Engineer: What surface of the target does the binder cover?

Analyst: A mostly helical face of a bacterial hemoglobin from Rhodobacterales, mixing nonpolar and charged side chains. The structures and every change in binding are computed predictions, not measurements.

Engineer: The target sequence is: MAIDDSDIRLVRKGWATAVAAADQTAQSFYANLFRIAPGTRPLFREDIDVQGRKLVETLDFIVDHLDELDTLLPAARDLAIRHTAYGVQTEHYDHVGTALITTLQDLLGRDFTDEDQAAWTRVYGTLSGQMIAATSA

The starting antibody Fv is: VH: QVQLKESGPGLVAPSQSLSITCTVSGFPLPMISVSWIRQPPGKGLEWLGVIRAGGSTAYNSAFLSRLSISKDNSKSQVFLKMNSLQTDDTAIYYCVRLTKTLESVWGAGTTVTVSS VL: DVLMTQTPLSLPVSLGDQASISCRSSQSLDDEDGFIVLEWYLQKPGQSPQLLIYKASRRASGVPDRFSGSGSGTDFTLKINRVEAEDLGLYYCFQYSHTPFTFGGGTKLEIK

Folding the sequences together gives this model.
């Protein structure tokens, strides 16, 4: 499988802005996630600042390797398997995707166009599909 | 957060091989690109090479014939091996995590002295 | 290989002066995605390099706001608004847009 080059560019452009405000991005993400899916709150019992930094570093790795799927997919699958130990279920991936895209809309405002949203949605759908498949029996 | 710690031999005789281990903690090594950088006494900083998250490597051409970088993801360790040491290979050796967007993270460095 | 040229090689200052250090690369450090992987380091005597600036213009955690970085393409500048004694040492620029990754030759910030 391959991720479209134009989608990669749009995702990397949006991420460059988001990562410049990394702490705010992580805080907004968790606020959005817990508003959208309150049932996810118990999954994050550890320090939210620590979780936020891990989130930012994980997203940065993902975005940087969107054109290197031989590196990205094994790492994403391993991450997904480890998340099952936290109680993460398949339905949580949809909530995470919605929270992430909402966070980008909040942060970027008018600079986050319908084309940007579509690119992020396609990329997240491809990656989450691979991660879910890695955890399913 | 990512932390890196070098462990090396300290003193090595000329013509021998150098082995240094970088232990990575706080984030999964398969998601990290690790570079090796050294600084000879009184001289500038010198990039030696990188092992990328996926395991591919690139090296400074001046060291290509005698340098190898490898890793063991299960131990969260990156290895530097340099053959045919000379006295001008005396330096502090660092492992460093570099990304395009986040601030770099350095180990504290380990001093290697090449002397008879 | 990308050659990184720093000027000046030595910069004598009085405490409280403004200091400016230039770094020029032999090819553009801008990439297609808009990233500029240019960093500035301070190395004090007997210490490891300390990251000051990443992405050409972002201050690293804990770095005072008297430090600022600017530039794009091939021309980059580090400025120190009011030099303090703790700022004295060797300054390096470093690029990792292109392999092999390369350092500048250094600029020594020292007292007149």
């Amino acid at each position: 499988m391959a991720i479209d080059d134009s989608d990669i560019r749009l995702v990397r452009k949006g991420w460059a802005t988001a990562v410049a405000a990394a702490d705010q991005t992580a805080q907004s993400f968790y606020a959005n996630l817990f508003r959208i899916a309150p049932g996810t709150r118990p999954l994050f019992r550890e320090d939210i600042d620590v979780q936020g930094r891990k989130l930012v570093e994980t997203l940065d790795f993902i975005v940087d390797h969107l054109d290197e799927l031989d590196t990205l997919l094994p790492a994403a699958r391993d991450l997904a398997i480890r998340h099952t130990a936290y109680g993460v279920q398949t339905e949580h991936y949809d909530h995470v995707g919605t929270a992430l895209i909402t966070t980008l809309q909040d942060l970027l405002g008018r600079d986050f166009t319908d084309e940007d949203q579509a690119a992020w949605t396609r990329v997240y759908g491809t990656l989450s599909g691979q991660m879910i498949a890695a955890t399913s029996a | 957060q990512v932390q890196l710690k070098e462990s090396g031999p300290g003193l090595v005789a000329p013509s021998q091989s150098l082995s240094i281990t970088c232990t990575v903690s706080g984030f999964p090594l398969p998601m990290i690109s690790v570079s090796w950088i050294r600084q000879p006494p009184g001289k500038g900083l010198e990039w030696l090479g990188v092992i990328r998250a996926g395991g591919s490597t690139a090296y400074n051409s001046a060291f290509l014939s005698r340098l190898s970088i490898s890793k063991d993801n299960s131990k969260s360790q990156v290895f530097l091996k340099m053959n045919s040491l000379q006295t001008d290979d005396t330096a502090i050796y660092y492992c460093v995590r570099l990304t395009k967007t986040l601030e770099s993270v350095w180990g504290a460095g380990t001093t290697v002295t090449v002397s008879s | 290989d990308v050659l990184m040229t720093q000027t000046p090689l030595s910069l004598p200052v009085s405490l409280g002066d403004q200091a400016s250090i230039s770094c020029r690369s032999s090819q553009s450090l801008d990439d297609e995605d808009g990233f500029i992987v240019l960093e500035w380091y301070l190395q004090k005597p007997g210490q490891s390099p300390q990251l000051l600036i990443y992405k050409a213009s972002r201050r690293a955690s804990g770095v005072p706001d008297r430090f600022s970085g600017s530039g794009s393409g091939t021309d980059f500048t580090l400025k120190i608004n009011r030099v303090e004694a703790e700022d004295l040492g060797l300054y390096y620029c470093f690029q990792y847009s292109h392999t092999p990754f390369t350092f500048g030759g250094g600029t020594k910030l020292e007292i007149k």

Numbering is sequential along each chain. Binder residues are marked heavy or light; the rest are the target's.

Heavy T99 grazes D60, while heavy T101 rests on V19 and hydrogen-bonds to D60. Will heavy T99Y with heavy T101Y let the binder engage more strongly?

Analyst: No, far less strongly in the prediction. No reliable pose emerges. Two aromatic rings may crowd CDR-H3, but neither can be blamed alone.

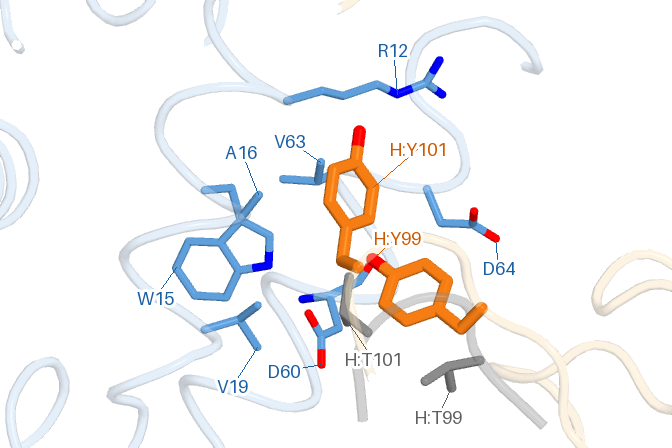
Heavy T99Y and T101Y near target V19 and D60, with old side chains gray, new ones orange and target residues blue. Here and below, any dashes link polar atoms that lie close in one sampled model; a bond that most other predictions lack is treated as absent in the text.

Engineer: Heavy G54, in CDR-H2, just brushes T71. Does heavy G54P show enhanced affinity over the baseline, our best design so far?

Analyst: No, predicted affinity is greatly diminished. Proline settles against T71 and heavy M31 gains T58, yet the loop may need glycine's backbone freedom.

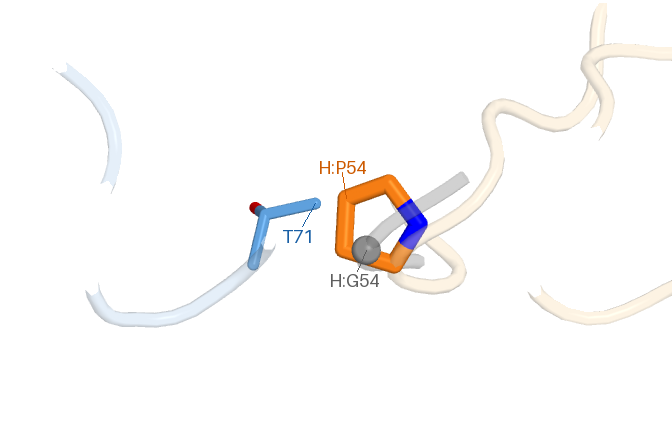
Heavy G54P beside target T71.

Engineer: Heavy G54K replaces that glycine, and light E32H changes a CDR-L1 residue with no steady contact. What is your opinion of the pair?

Analyst: It is predicted to bind far more poorly. Without a dependable pose, contacts cannot explain why.

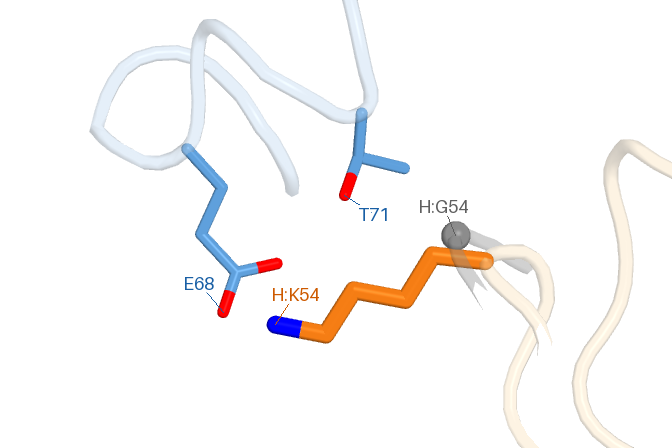
Heavy G54K with target E68 and T71.

Engineer: What verdict would you give heavy G54H alone, at the same spot by T71?

Analyst: Unfavourable; modelled binding drops sharply. The pose is uncertain, and I suspect this turn has little room for a side chain.

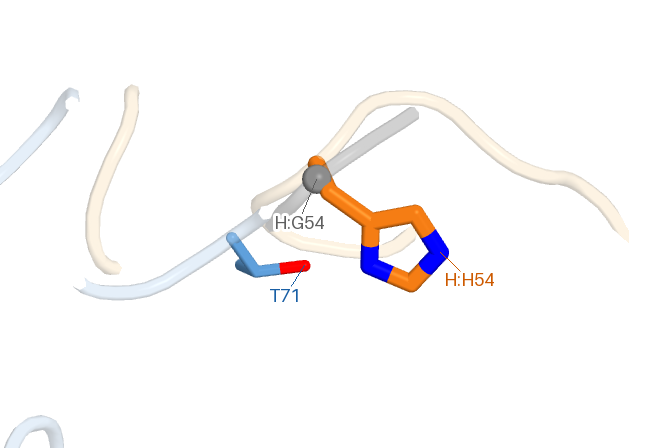
Heavy G54H beside target T71.

Engineer: Heavy T101 touches V19 and D60, and light D33 forms a salt bridge with R12. Will heavy T101K with light D33W strengthen engagement?

Analyst: No, it is predicted to be much weaker. Lysine lies against W15 and V19 and bridges to D60 and D64, while tryptophan leans on R12. But the pose shifts and heavy L102 loses D60. That and the lost R12 salt bridge may outweigh the gains.

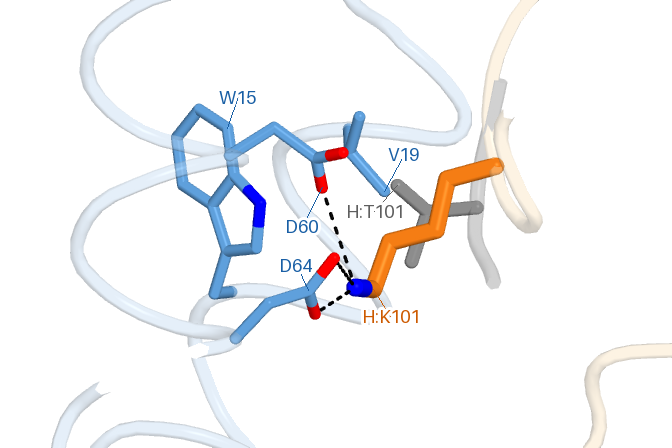
Heavy T101K among target W15, V19, D60 and D64.

Engineer: Light E32 has no steady partner. Does light E32K show enhanced affinity?

Analyst: Yes, predicted affinity is enhanced, and this candidate becomes the baseline. Heavy L102 gains V19. The lysine sits near R12, a like charge, so its own contacts don't explain the gain.

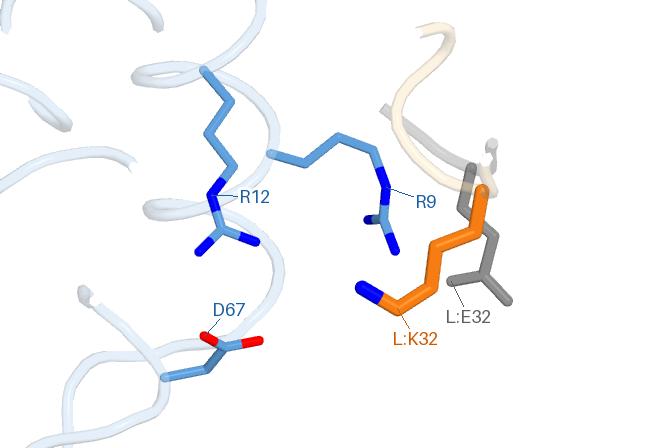
Light E32K with target R9, R12 and D67.

Engineer: Heavy M31, in CDR-H1, nestles against F61, A75 and L79, and heavy T99 grazes D60. A colleague asks how heavy M31D with heavy T99V compares. Your opinion?

Analyst: It is expected to bind far more poorly, and no trustworthy pose results. A carboxylate on that nonpolar patch is probably costly, though the valine may contribute.

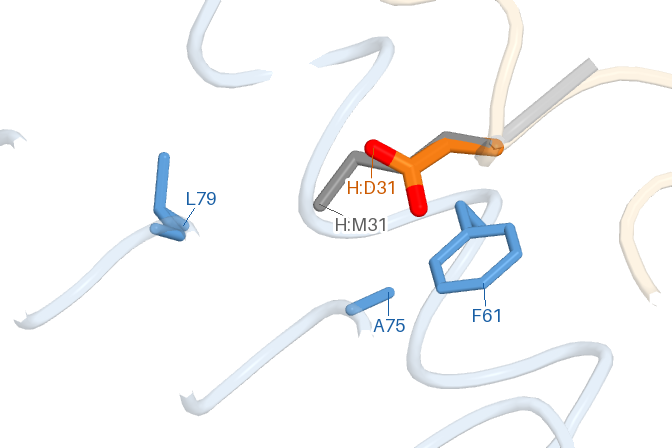
Heavy M31D, laid onto the earlier design's pose, with target F61, A75 and L79.

Engineer: Heavy G54 brushes T71, and light F35 covers A16. What is your verdict on heavy G54Y with light F35Q?

Analyst: Unfavourable; computed binding falls steeply. Tyrosine meets T71, while glutamine only skims R12 and A16. Heavy M31 gains T58 and light R58 hydrogen-bonds to the A16 backbone, but heavy T101 loses V19. Losing either the glycine or the aromatic cover could be responsible.

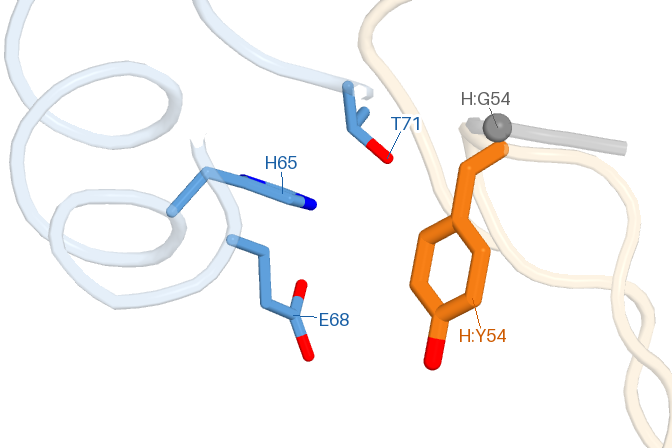
Heavy G54Y with target H65, E68 and T71.

Engineer: Heavy L102 lies against V19, E57 and D60, and light R58, in CDR-L2, against A20. Will heavy L102H with light R58M engage more strongly?

Analyst: No, far less strongly, as modelled. Histidine touches V56 and E57, and methionine has no steady partner. Heavy K100 gains a salt bridge to D64 and heavy T101 presses on D60, apparently too little to offset the lost contacts.

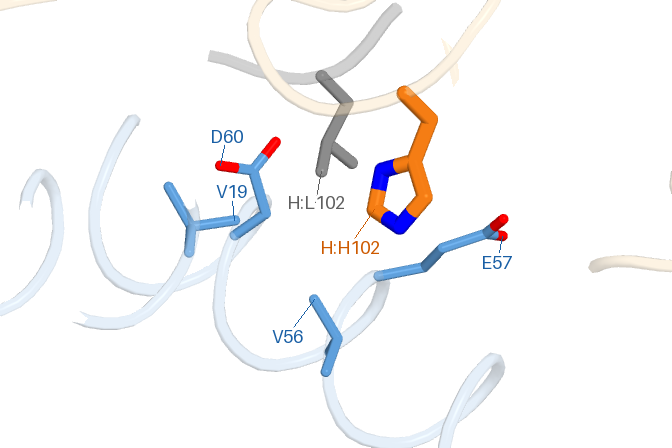
Heavy L102H among target V19, V56, E57 and D60.

Engineer: Heavy F27, in CDR-H1, rests on E57 and T58, and heavy G54 borders T71. Does heavy F27I with heavy G54A enhance affinity?

Analyst: No, predicted affinity is greatly diminished, with no reliable pose. Even alanine may be too much at heavy 54, although this pair doesn't isolate it.

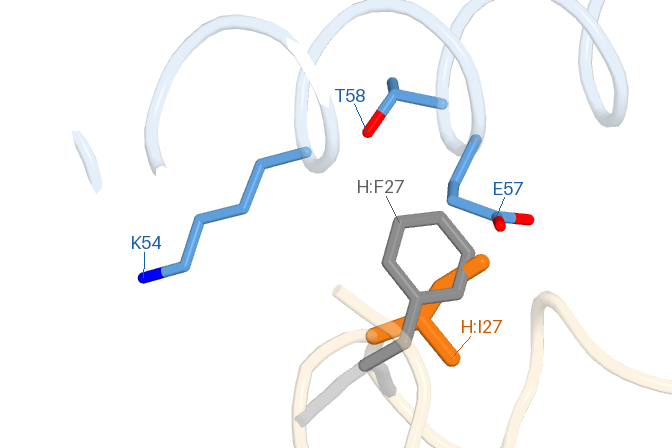
Heavy F27I with target K54, E57 and T58.

Engineer: Heavy A53 contacts F61, and light F35 contacts A16. In your opinion, does heavy A53G with light F35K bind better or worse?

Analyst: Far worse, by prediction. Glycine only grazes T71, and lysine only grazes D64. Heavy T101 presses on D60, but heavy L102 loses V19, and light K32 leaves R12. Giving up nonpolar contact with F61 and A16 is a plausible cause.

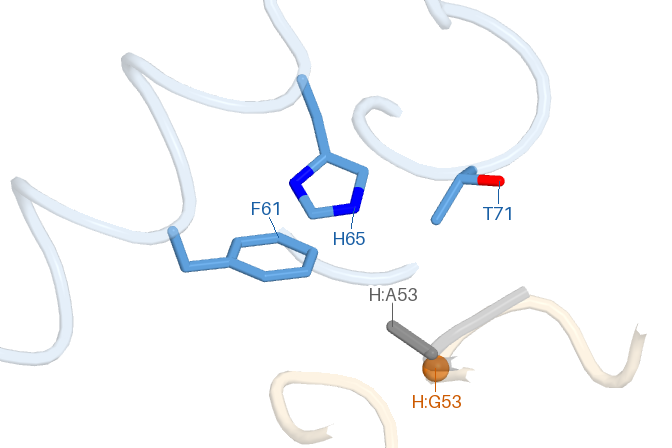
Heavy A53G with target F61, H65 and T71.

Engineer: What verdict would you give heavy G54T, replacing the glycine that brushes T71?

Analyst: Unfavourable; predicted binding goes far down. Threonine sits against T71, as proline and tyrosine do, which suggests that glycine's small size or flexibility matters more than that contact.

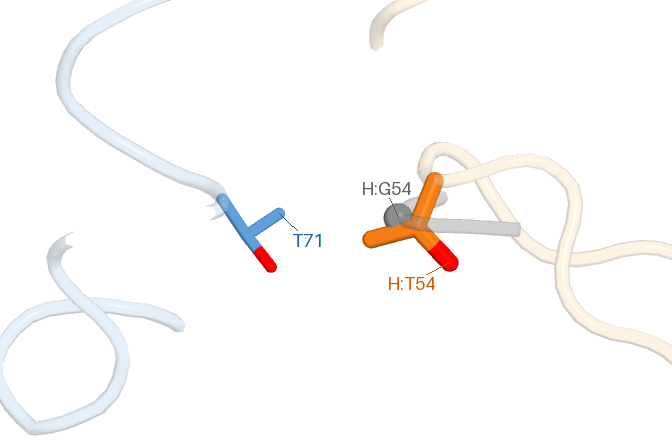
Heavy G54T beside target T71.

Engineer: Heavy R52, in CDR-H2, has no steady contact, and heavy K100, in CDR-H3, scarcely reaches D64. Will heavy R52K with heavy K100R engage more strongly?

Analyst: Yes, more strongly in the prediction, and both join the baseline. Heavy K52 still has no partner, while heavy R100 forms a salt bridge with D64. That may outweigh its closeness to R12 and heavy L102 losing V19, but neither replacement is tested alone.

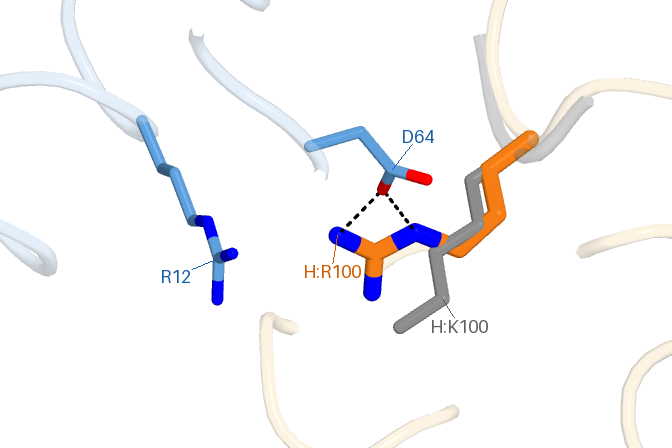
Heavy K100R with target R12 and D64.

Engineer: Heavy F27 rests on E57 and T58; heavy T101 touches V19 and hydrogen-bonds to D60. Does heavy F27Q with heavy T101Q show enhanced affinity?

Analyst: Yes, computed affinity is enhanced, and both are carried forward. Heavy Q27 keeps E57, and heavy Q101 lies across A16 and V19. Glutamine's longer, neutral side chain may cover that patch better, though the pair leaves the credit open.

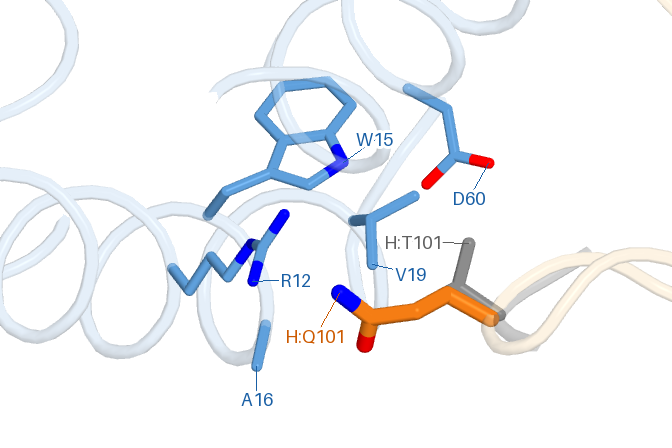
Heavy T101Q with target A16, V19 and D60.

Engineer: Heavy Q101T restores threonine where glutamine covers A16 and V19. How would you tell my colleague it compares with the baseline?

Analyst: It is predicted to bind far more poorly, so glutamine stays. Threonine regains the D60 hydrogen bond but gives up A16 and V19. This isolates heavy 101 and suggests that, in this background, covering the patch is worth more than the bond.

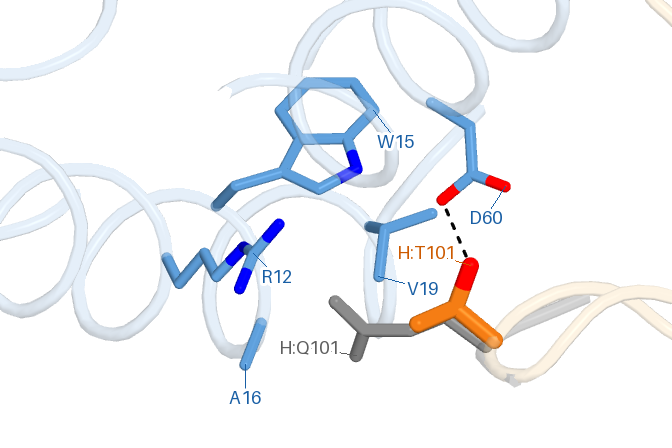
Heavy Q101T with target A16, V19 and D60.

Engineer: Which candidate is best overall?

Analyst: The one carrying light E32K and heavy F27Q, R52K, K100R and T101Q. It is predicted to bind far better than the start, with a confidently modelled interface: VH: QVQLKESGPGLVAPSQSLSITCTVSGQPLPMISVSWIRQPPGKGLEWLGVIKAGGSTAYNSAFLSRLSISKDNSKSQVFLKMNSLQTDDTAIYYCVRLTRQLESVWGAGTTVTVSS VL: DVLMTQTPLSLPVSLGDQASISCRSSQSLDDKDGFIVLEWYLQKPGQSPQLLIYKASRRASGVPDRFSGSGSGTDFTLKINRVEAEDLGLYYCFQYSHTPFTFGGGTKLEIK

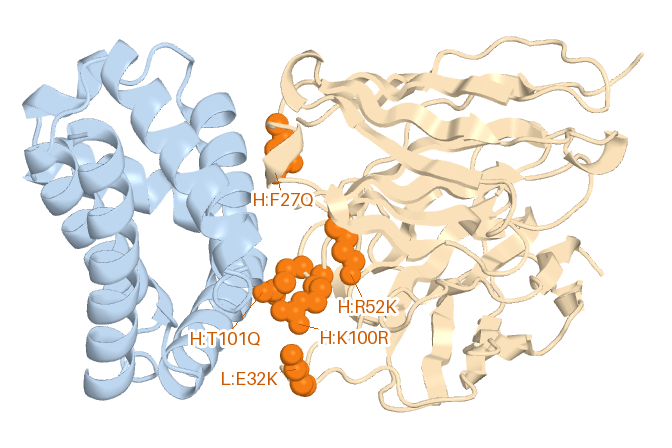
The final complex, target pale blue and binder pale orange, with side chains that differ from the start as orange spheres.

Engineer: What does this target want from a binder?

Analyst: The predictions favor uncharged cover for its main nonpolar patches: methionine at heavy 31 on F61, A75 and L79, glutamine at heavy 101 across A16 and V19, and an aromatic ring at light 35 on A16. They also favor opposite charges facing each other: heavy R97 with E57, heavy R100 with D64, and light D33 with R12. Heavy L102 against E57 and D60, heavy Q27 against E57 and light R58 against A20 complete the interface.

Single replacements support glycine at heavy 54, glutamine over threonine at heavy 101 and lysine over glutamate at light 32; the rest is inferred from contacts and paired replacements. The predictions argue against a side chain at heavy 54 and, less certainly, against charge at heavy 31, polar residues at light 35, or trading the R12 salt bridge for bulk. Added contacts alone are a poor guide, since several candidates gain them and still fare far worse.